# An Antibody Fv on a YCII-Related Domain: Notes on the Modelled Interface

## The helix, loop and strand surface

The binder covers a patch of the target where the end of a helix runs through a short loop into a β-strand, with a second strand and its following loop alongside. The target is a YCII-related domain-containing protein from the Terrabacteria group, and the binder is an antibody Fv with a heavy chain (HC) and a light chain (LC).

Target sequence: MRYMLTFYAIEDEWMALPQSEREAGVADIGKWFAEHAGSGRIVEGHRLARGTKTVRLGRVRKKDLPMVSDGPFIEAKESVGSYAVVDVKDEDEAIAIAKRWPGGGAVEVRPVAD

Starting binder, HC then LC: VH: DVQLQESGPSLVKPSQTLSLTCSVTGDVSDDYASSWIRKFPGNRLEYMGYVNYSGRPYYNPSLKSRISITRDTSKNQYYLDLNSVTTEDTATYYCANGILEYWGQGTLVTVSA VL: DIVLTQSPATLSVTPGNSVSLSCRASQSGGLFLHWYQQKSHESPRLLIKFISTSASGIPSRFSGSGSGTDFTLSINSVETEDFGMYFCQQRNGDRFTFGGGTKLEIK

Structure prediction before any mutation:
């Protein structure tokens, strides 16, 4: 079963840490990826850069004019900082490996449609 | 510590299936993956694929029609089958763990009439 | 598809000097960029994982850096045992790609 893990963080909380703690946090994230890559659970994963833009397409199956704006679709303190696609036995396992994410914030666990 | 060792034939005729075994010893667990990589004459490396901890394989698309990677957890062994080989499949074949940290010694397979 | 372009193809260096080896990816693979050394008649050896993290037992003279699509392996004060082939490797989804390699040889 494949799941998308979306890693949300509060950037201000992260940047308020001393540089040494931010570096340790990045190292811990690397260890998380290494562990689950070693078992072949990681299919892909990326850290995302800043600079989100939103393209609004309008109504489904209507020919509304697309619009582009800066920022995420939904404004929140949390923003997507990384994602991973994992291939695991079931949802309980996807949640278990998400619980071990060292980056803080929140992780959305969503099945990939066939 | 994990040790990996490839075994199988050193000579295969064109159109046959190349079959190799990777034997894993040391810190062996059910929670590991194993990869196959080959090195062609001229120092070019090609990642062939892996099989994950649950037995699901992932293949290089260039090989997808010809390759099979499987595992036997009771024997701590991984298997590579490459069908319909040609002389272009002549290479040194390696098995490695899922993050390619531990590699076998490699085995040279020559495809020749 | 992902193409990794390593340059130069051959790098001649006098022991004691420092060098940098380039790997350029056609697409970003995020954190999944790794460096390997292969000496004659040996298996590849992982040097640097995830762009910049040293593998266990790797001398500190080896370091990795880069981001996006441009990556560098640096070797400070090259030693005679460092001569051989160097490969970068990237994963992007189910695509695993090795670079063509850089041969590091004695000048």
């Amino acid at each position: 079963m494949r799941y998308m893990l979306t890693f949300y963080a509060i950037e201000d909380e992260w940047m308020a840490l001393p540089q040494s703690e931010r570096e340790a946090g990045v190292a811990d994230i690397g260890k998380w990826f290494a562990e689950h890559a070693g078992s072949g659970r990681i299919v892909e994963g990326h850290r995302l850069a800043r600079g989100t833009k939103t393209v609004r397409l309008g109504r489904v199956r209507k020919k509304d004019l697309p619009m582009v704006s800066d920022g995420p679709f939904i404004e929140a303190k949390e923003s997507v900082g990384s994602y991973a696609v994992v291939d695991v036995k079931d949802e309980d396992e996807a949640i278990a490996i998400a619980k071990r994410w060292p980056g803080g914030g929140a992780v959305e666990v969503r099945p990939v449609a066939d | 510590d994990v040790q990996l060792q490839e075994s199988g034939p050193s000579l295969v005729k064109p159109s046959q299936t190349l079959s190799l075994t990777c034997s894993v010893t040391g810190d062996v667990s059910d929670d590991y993956a194993s990869s196959w990589i080959r090195k062609f004459p001229g120092n070019r490396l090609e990642y062939m694929g892996y099989v994950n901890y649950s037995g699901r394989p992932y293949y290089n698309p260039s090989l997808k029609s010809r390759i099979s990677i499987t595992r036997d957890t009771s024997k701590n062994q991984y298997y590579l089958d490459l069908n319909s080989v040609t002389t272009e499949d002549t290479a040194t074949y390696y098995c490695a763990n899922g993050i390619l940290e531990y590699w076998g010694q490699g085995t040279l397979v020559t495809v020749s009439a | 598809d992902i193409v990794l372009t390593q340059s130069p193809a051959t790098l001649s260096v006098t022991p004691g000097n420092s060098v940098s080896l380039s790997c350029r990816a056609s697409q970003s693979g995020g954190l999944f960029l790794h460096w390997y050394q292969q000496k004659s008649h040996e298996s590849p050896r992982l040097l640097i994982k995830f762009i910049s993290t040293s593998a266990s037992g790797i001398p500190s003279r080896f370091s990795g850096s880069g981001s996006g699509t441009d990556f560098t392996l640096s070797i400070n004060s090259v030693e005679t045992e460092d001569f051989g082939m160097y490969f970068c490797q990237q994963r992007n989804g189910d695509r695993f790609t090795f670079g063509g390699g850089t041969k590091l040889e004695i000048k």

Residues are numbered sequentially along each chain. Structures and binding effects alike are computed here, and nothing below should be read as a laboratory finding.

The patch mixes greasy and charged features. On the target, Phe33, Ala34 and Ala37 offer nonpolar helix surface, and Gly38, Ser39 and Gly40 expose backbone. Arg41 and Lys89 are positive; Glu35, Glu44, Asp87 and Glu93 are negative. In the starting model, HC lies over the helix end, Arg41 and the Asp87–Glu93 region, while LC faces Phe33, Ala34 and the strand from Val43 to His46.

## HC Tyr53 and the light-chain loops

The first candidate carries HC Y53K with LC S28Y/G30A/R91L. In the parent, HC Tyr53 lies against target Ser39, Arg41, Lys89 and Glu93, and its side chain hydrogen-bonds to Glu93 and to the backbone of Lys89; its own backbone pairs with that of Ser39. LC Ser28 grazes His46, LC Gly30 bonds to His46 through its backbone, and LC Arg91 rests on Val43 and bonds to the backbone of Ile42 and Val43. The combination is predicted to be strongly deleterious, and the parent stays. The model finds no reliable placement, so there are no new contacts to read. A lysine near Arg41 and Lys89 would add like charge, a possible contributor, but the four mutations cannot be separated.

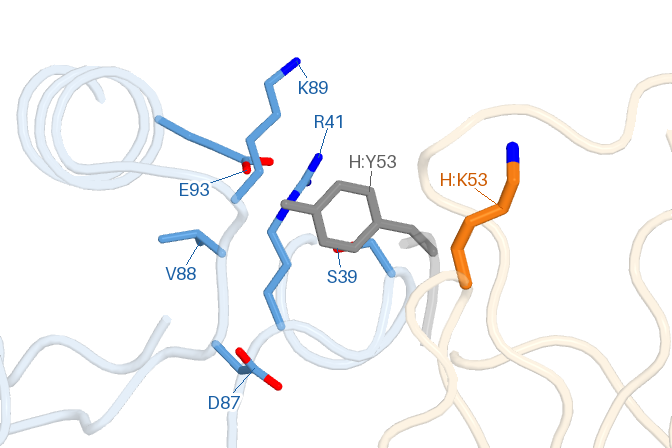
Close-up of HC Y53K with target residues Ser39, Arg41, Asp87, Val88, Lys89 and Glu93; the old side chain is gray, the new one orange and the target blue. Dashes in these pictures mark polar contacts in a single prediction; the discussion ignores those that don't recur across predictions.

The next candidate has a single mutation, LC T53L in CDR-L2. Thr53 has no lasting contact with the target. The modelled interface improves, and T53L is carried forward. Leu53 now lies against target Gly30 and Lys31, probably because its larger nonpolar side chain buries more surface there.

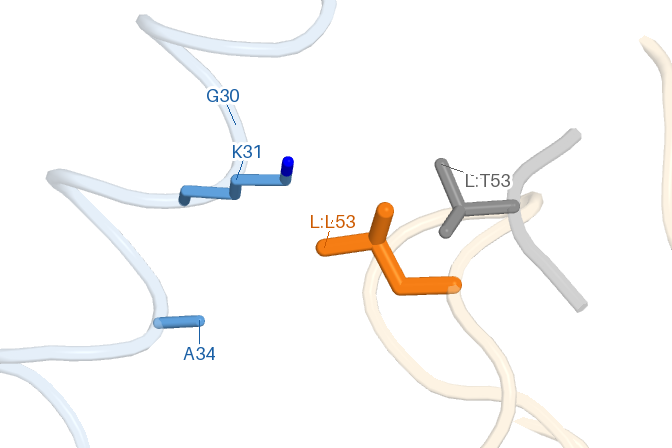
Close-up of LC T53L with target residues Gly30, Lys31 and Ala34.

HC Y53E/Y58H is then combined with LC L31V/G93A. In the new parent, HC Tyr53 keeps its earlier contacts and also meets target Val88. HC Tyr58 lies against Val43 and Asp87 and hydrogen-bonds to Asp87; LC Leu31 covers Phe33, and LC Gly93 grazes Val43. This candidate is far inferior by the score, and none of its mutations is kept. Glu53 retains only its contacts with Ser39. His58 still bonds to Asp87 but leaves Val43, while Val31 stays on Phe33 and gains a backbone pairing with Gly45. A carboxylate near Glu93 may be unwelcome, though the group does not show which mutation matters most.

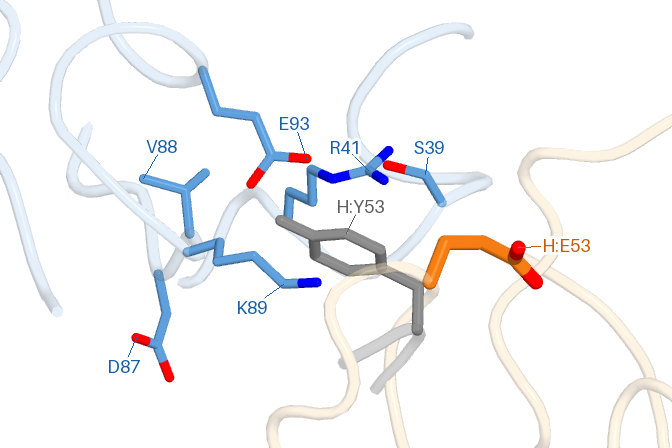
Close-up of HC Y53E with target residues Ser39, Arg41, Asp87, Val88, Lys89 and Glu93.

## CDR-L3 and the heavy-chain center

LC N92S comes alone. Asn92, in CDR-L3, makes no steady contact with the target. The mutation is predicted to be neutral, and the parent is retained. Ser92 makes no steady contact either, which fits the absence of any effect.

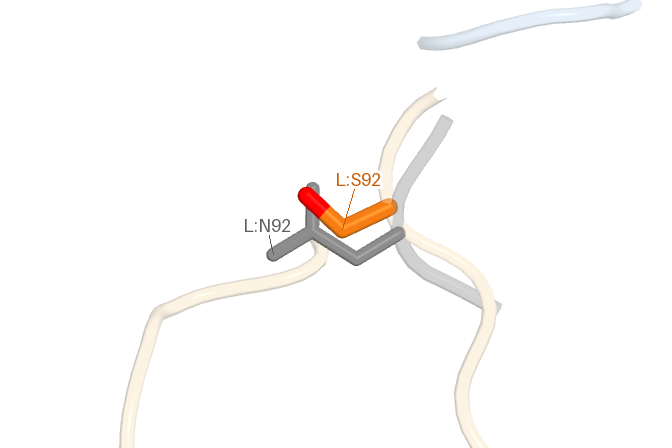
Close-up of LC N92S, with no target residue close enough to be drawn.

HC A33H/Y53D/Y58F joins LC S28E in the following candidate. HC Ala33 pairs through its backbone with target Gly38 and touches Ser39; HC Tyr53 and Tyr58 hold the contacts already described, and LC Ser28 only brushes His46. The set is computed to be highly unfavorable and is dropped. No dependable pose emerges, so the contacts cannot explain the result. Asp53 would place negative charge near Glu93, and Phe58 cannot make the hydroxyl's bond to Asp87, but either role remains an inference.

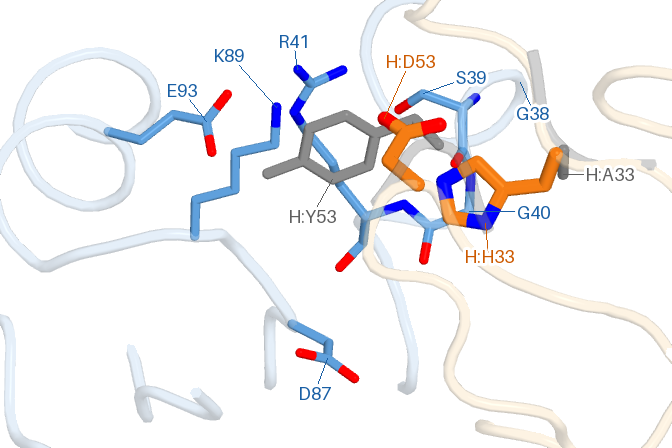
Close-up of HC Y53D and A33H, the variant laid onto the earlier design's pose, with target residues Gly38, Ser39, Gly40, Arg41, Asp87, Lys89 and Glu93.

HC Y53E now appears by itself, replacing the tyrosine that spans Ser39, Arg41, Val88, Lys89 and Glu93. It is expected to hurt badly, and Tyr53 stays. Here the loss belongs to one mutation. The model again gives no trustworthy pose; a likely reason is that glutamate lacks the aromatic surface and brings negative charge near Glu93.

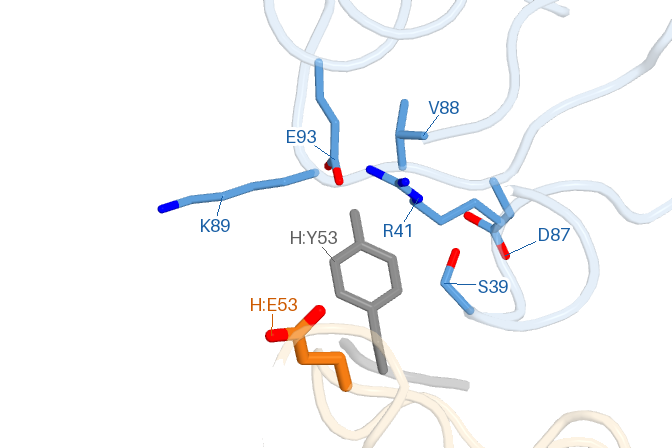
Close-up of HC Y53E alone with target residues Ser39, Arg41, Asp87, Val88, Lys89 and Glu93.

## The light-chain face over the strand

HC S54A is combined with LC L31I/F32L/D94Y. HC Ser54 rests on target Lys89, LC Leu31 on Phe33, and LC Phe32 on Phe33, Ile42 and Gly45; LC Asp94 has no steady partner. The candidate is superior by the score, and all four mutations enter the parent. Ala54 keeps its contact with Lys89. Ile31 reaches Phe33, Gly45 and His46 and pairs with the backbone of Gly45, Leu32 meets Ile42 and Glu44, and Tyr94 covers Val43 and hydrogen-bonds to Asp87. Replacing an acid with a tyrosine near Asp87 plausibly helps, but the gain belongs to the group.

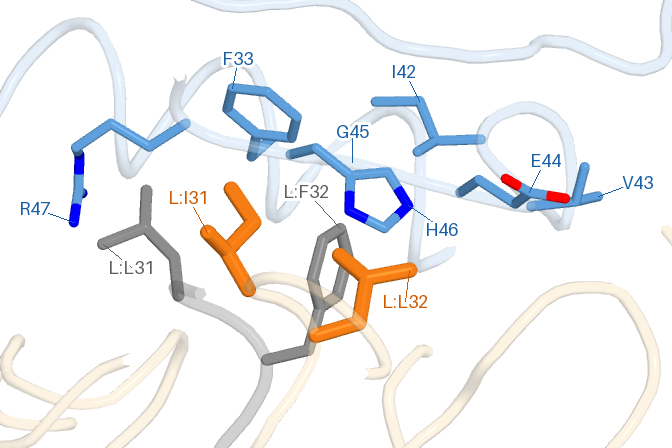
Close-up of LC F32L and L31I with target residues Phe33, Ile42, Val43, Glu44, Gly45, His46 and Arg47.

Next come HC R56K and LC L33F/N92S. HC Arg56 barely reaches target Met1, LC Leu33 makes no steady contact, and LC Asn92 lightly touches Val43 and Glu44. The combination is predicted to be beneficial and is carried forward whole. Ser92 now hydrogen-bonds to Glu44, as does the backbone of LC Gly93; Lys56 and Phe33 of the binder have no steady target contact. The new polar bonds to Glu44 may contribute. N92S was neutral alone in an earlier parent, so its share here is unresolved.

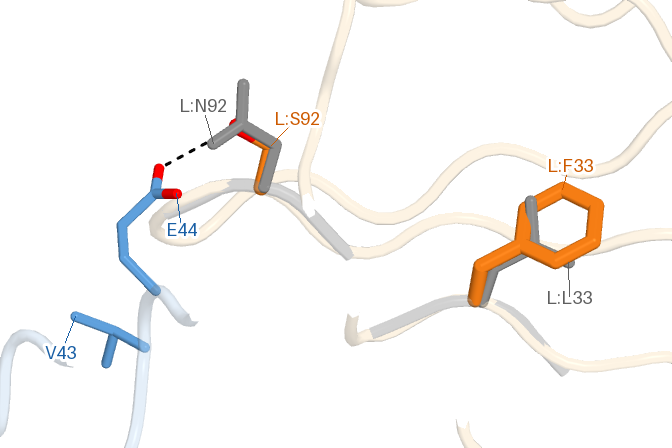
Close-up of LC N92S and L33F with target residues Val43 and Glu44.

## Polar contacts around Arg41 and Asp87

HC Y53G is joined by LC G30D/I31E. HC Tyr53 still contacts target Ser39, Arg41, Lys89 and Glu93. LC Gly30 grazes Gly45 and His46, while LC Ile31 covers Phe33, Gly45, His46 and Arg47. The modelled interface deteriorates sharply, and the parent is unchanged. No pose is reliable enough to interpret. Glycine removes the whole aromatic side chain, and Glu31 puts charge beside Phe33; both could hurt, without either being isolated.

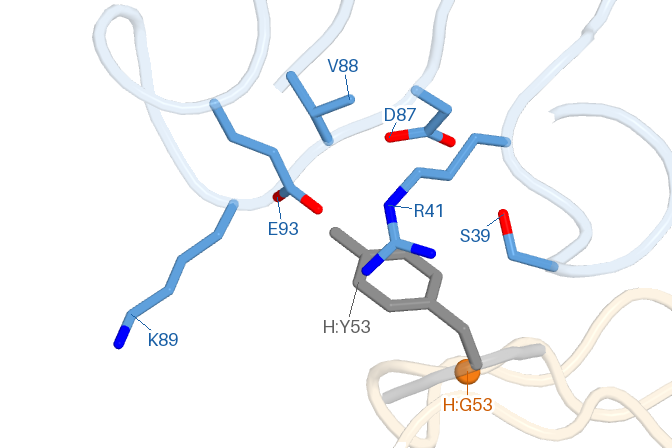
Close-up of HC Y53G with target residues Ser39, Arg41, Asp87, Val88, Lys89 and Glu93.

HC D31N stands alone. Asp31 forms a salt bridge with target Arg41 but also sits near Glu35, a like charge. The mutation is computed to be neutral, so Asp31 remains in the parent. Asn31 hydrogen-bonds to Arg41; losing the salt bridge may be offset by losing the repulsion.

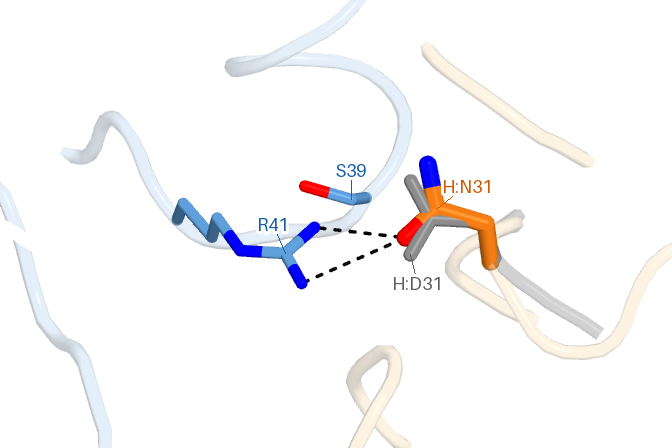
Close-up of HC D31N with target residues Ser39 and Arg41.

HC Y50S/N52Q and LC K49L/Y94F form another set. HC Tyr50 and Asn52 skim the surface around target Gly40, framework residue LC Lys49 grazes Ala34, and LC Tyr94 covers Val43 and bonds to Asp87. The set is predicted to be severely deleterious and is not kept. Gln52 gains bonds to the backbone of Gly40 and Asp87, and HC Lys56 gains a salt bridge with Asp87, yet Ser50 and Phe94 lose steady contact. Phe94 has no hydroxyl to bond to Asp87, one plausible part of the loss.

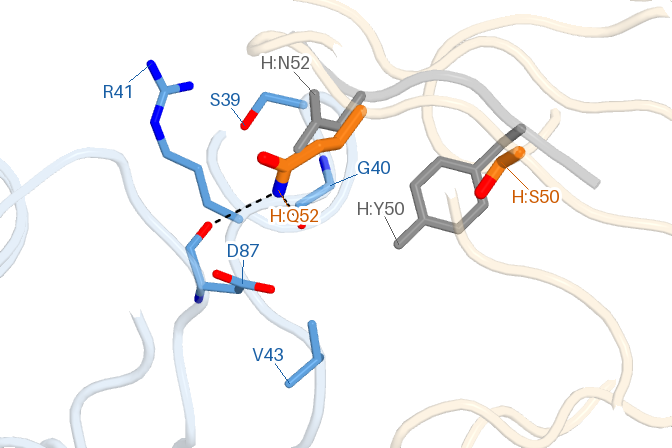
Close-up of HC N52Q and Y50S with target residues Ser39, Gly40, Arg41, Val43 and Asp87.

HC D31V accompanies LC G29S/Y94L. HC Asp31 bridges to target Arg41, LC Gly29 lightly touches Glu44, Gly45 and His46, and LC Tyr94 serves Val43 and Asp87. By the score this candidate is much inferior, and the parent stands. Val31 and Leu94 both lack steady contacts, and the LC bonds to Glu44 disappear, although HC Lys56 again bridges to Asp87. Nonpolar side chains cannot replace the polar links to Arg41 and Asp87, which may explain some of the drop.

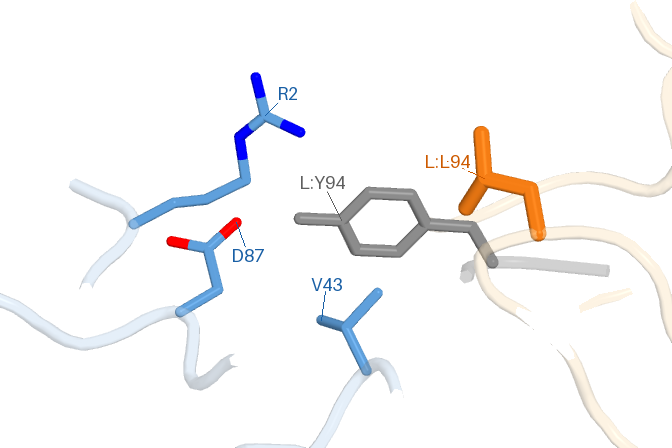
Close-up of LC Y94L with target residues Arg2, Val43 and Asp87.

## CDR-H3 and the light-chain contacts

HC D31N/Y32F/I99A is paired with LC Y94T. HC Asp31 and LC Tyr94 have the roles just described; HC Tyr32 grazes target Gly38 and Ser39, and HC Ile99 covers Ala37. The candidate is expected to hurt, and the parent is kept. Ala99 stays on Ala37 and gains a backbone pairing with it, Asn31 bonds to Arg41, and Phe32 is little changed, but Thr94 has no steady contact. The missing Tyr94 contacts and the smaller nonpolar surface at 99 are both possible causes.

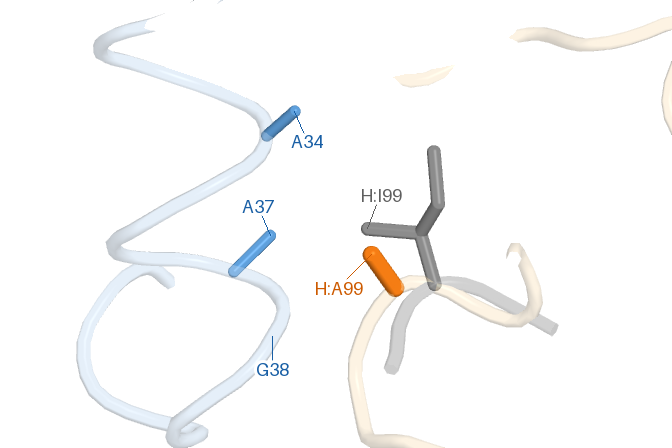
Close-up of HC I99A with target residues Ala34, Ala37 and Gly38.

LC F50N/R91S/Y94A changes three light-chain positions. Phe50 covers target Phe33 and Ala34, Arg91 lies on Val43, and Tyr94 contacts Val43 and Asp87. The combination is predicted to be heavily unfavorable and is left behind. Asn50 bonds to the backbone of Gly30, Ser91 loses steady contact, and Ala94 keeps Val43 but not Asp87. Less nonpolar and aromatic coverage is a reasonable explanation for the group as a whole.

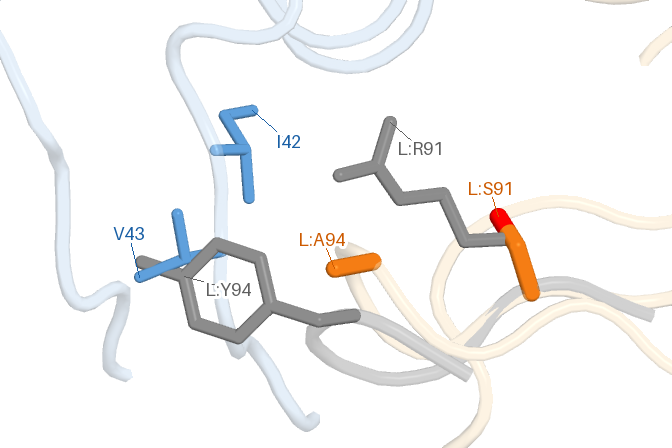
Close-up of LC Y94A and R91S, the old binder laid onto the new pose, with target residues Ile42 and Val43.

HC D31E/Y53R appears with LC R91H. HC Asp31 bridges to target Arg41, HC Tyr53 spans Ser39 to Glu93, and LC Arg91 rests on Val43. The modelled interface becomes far worse, and the parent is retained. Glu31 keeps the salt bridge, and Arg53 forms one with Glu93 but crowds Arg41 with like charge; His91 only brushes Ala37 and Val43. That repulsion may outweigh the new bridge, though the mutations are not separated.

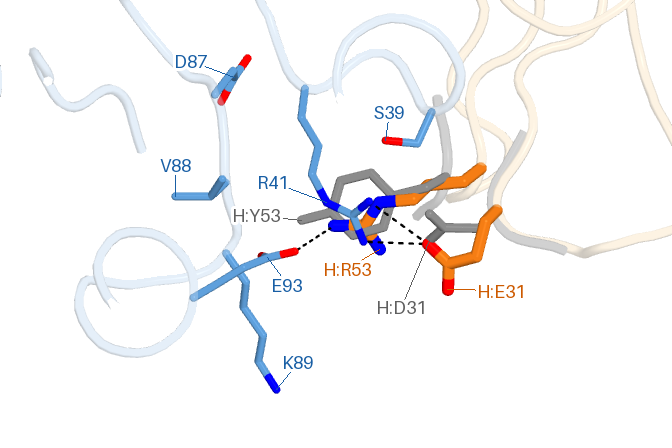
Close-up of HC Y53R and D31E with target residues Ser39, Arg41, Asp87, Val88, Lys89 and Glu93.

LC L32H is a single mutation. Leu32 lies against target Ile42 and Glu44. It is computed to be strongly unfavorable, and Leu32 stays. His32 moves onto Phe33 and bonds to the backbone of Gly45, while LC Ile31 loses its contacts with Gly45 and His46. A more polar side chain probably suits the nonpolar contact with Ile42 less well.

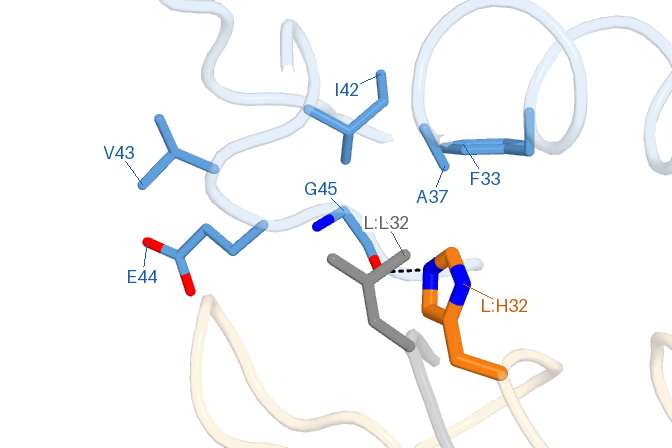
Close-up of LC L32H with target residues Phe33, Ala37, Ile42, Val43, Glu44 and Gly45.

The overall best is therefore the candidate that added HC R56K and LC L33F/N92S to the earlier HC S54A and LC T53L/L31I/F32L/D94Y. It is predicted to be far superior to the starting binder.

Final binder, HC then LC: VH: DVQLQESGPSLVKPSQTLSLTCSVTGDVSDDYASSWIRKFPGNRLEYMGYVNYAGKPYYNPSLKSRISITRDTSKNQYYLDLNSVTTEDTATYYCANGILEYWGQGTLVTVSA VL: DIVLTQSPATLSVTPGNSVSLSCRASQSGGILFHWYQQKSHESPRLLIKFISLSASGIPSRFSGSGSGTDFTLSINSVETEDFGMYFCQQRSGYRFTFGGGTKLEIK

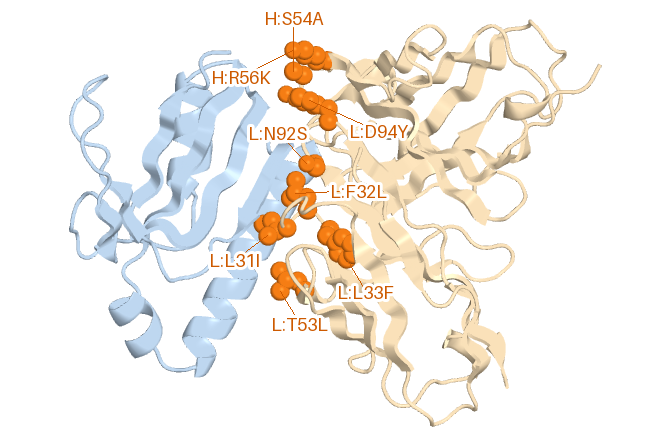
The whole final complex, with the target pale blue, the binder pale orange and the side chains that differ from the start shown as orange spheres.

## What this surface asks of a binder

The predictions most clearly favor tyrosine at HC 53, where one side chain serves target Ser39, Arg41, Lys89 and Glu93. Glutamate is strongly unfavorable there by itself; lysine, aspartate, glycine and arginine also appear in much weaker candidates, but always with other mutations. At HC 31, a polar partner for Arg41 suffices: aspartate and asparagine score alike. HC Tyr58 offers a bond to Asp87, and HC Ile99 covers Ala37, though their replacements were never tested alone.

On LC, position 53 favors leucine over threonine, a result isolated by a single mutation. Position 32 favors leucine over histidine, also isolated; its advantage over the original phenylalanine is not. Isoleucine at 31 and phenylalanine at 50 suit the nonpolar surface around Phe33. Tyrosine at 94 joins contact with Val43 to a bond with Asp87, and phenylalanine, leucine, threonine and alanine all occur there in weaker groups. Arginine at 91 is likewise favored only by grouped evidence. Serine at 92 can bond to Glu44, but its own benefit is unproven.

The main things to avoid are an acid at HC 53 and histidine at LC 32. More tentatively, the predictions also disfavor extra positive charge beside Arg41 and the loss of LC Tyr94's polar, aromatic side chain. New hydrogen bonds or salt bridges elsewhere did not reliably make up for losing these contacts.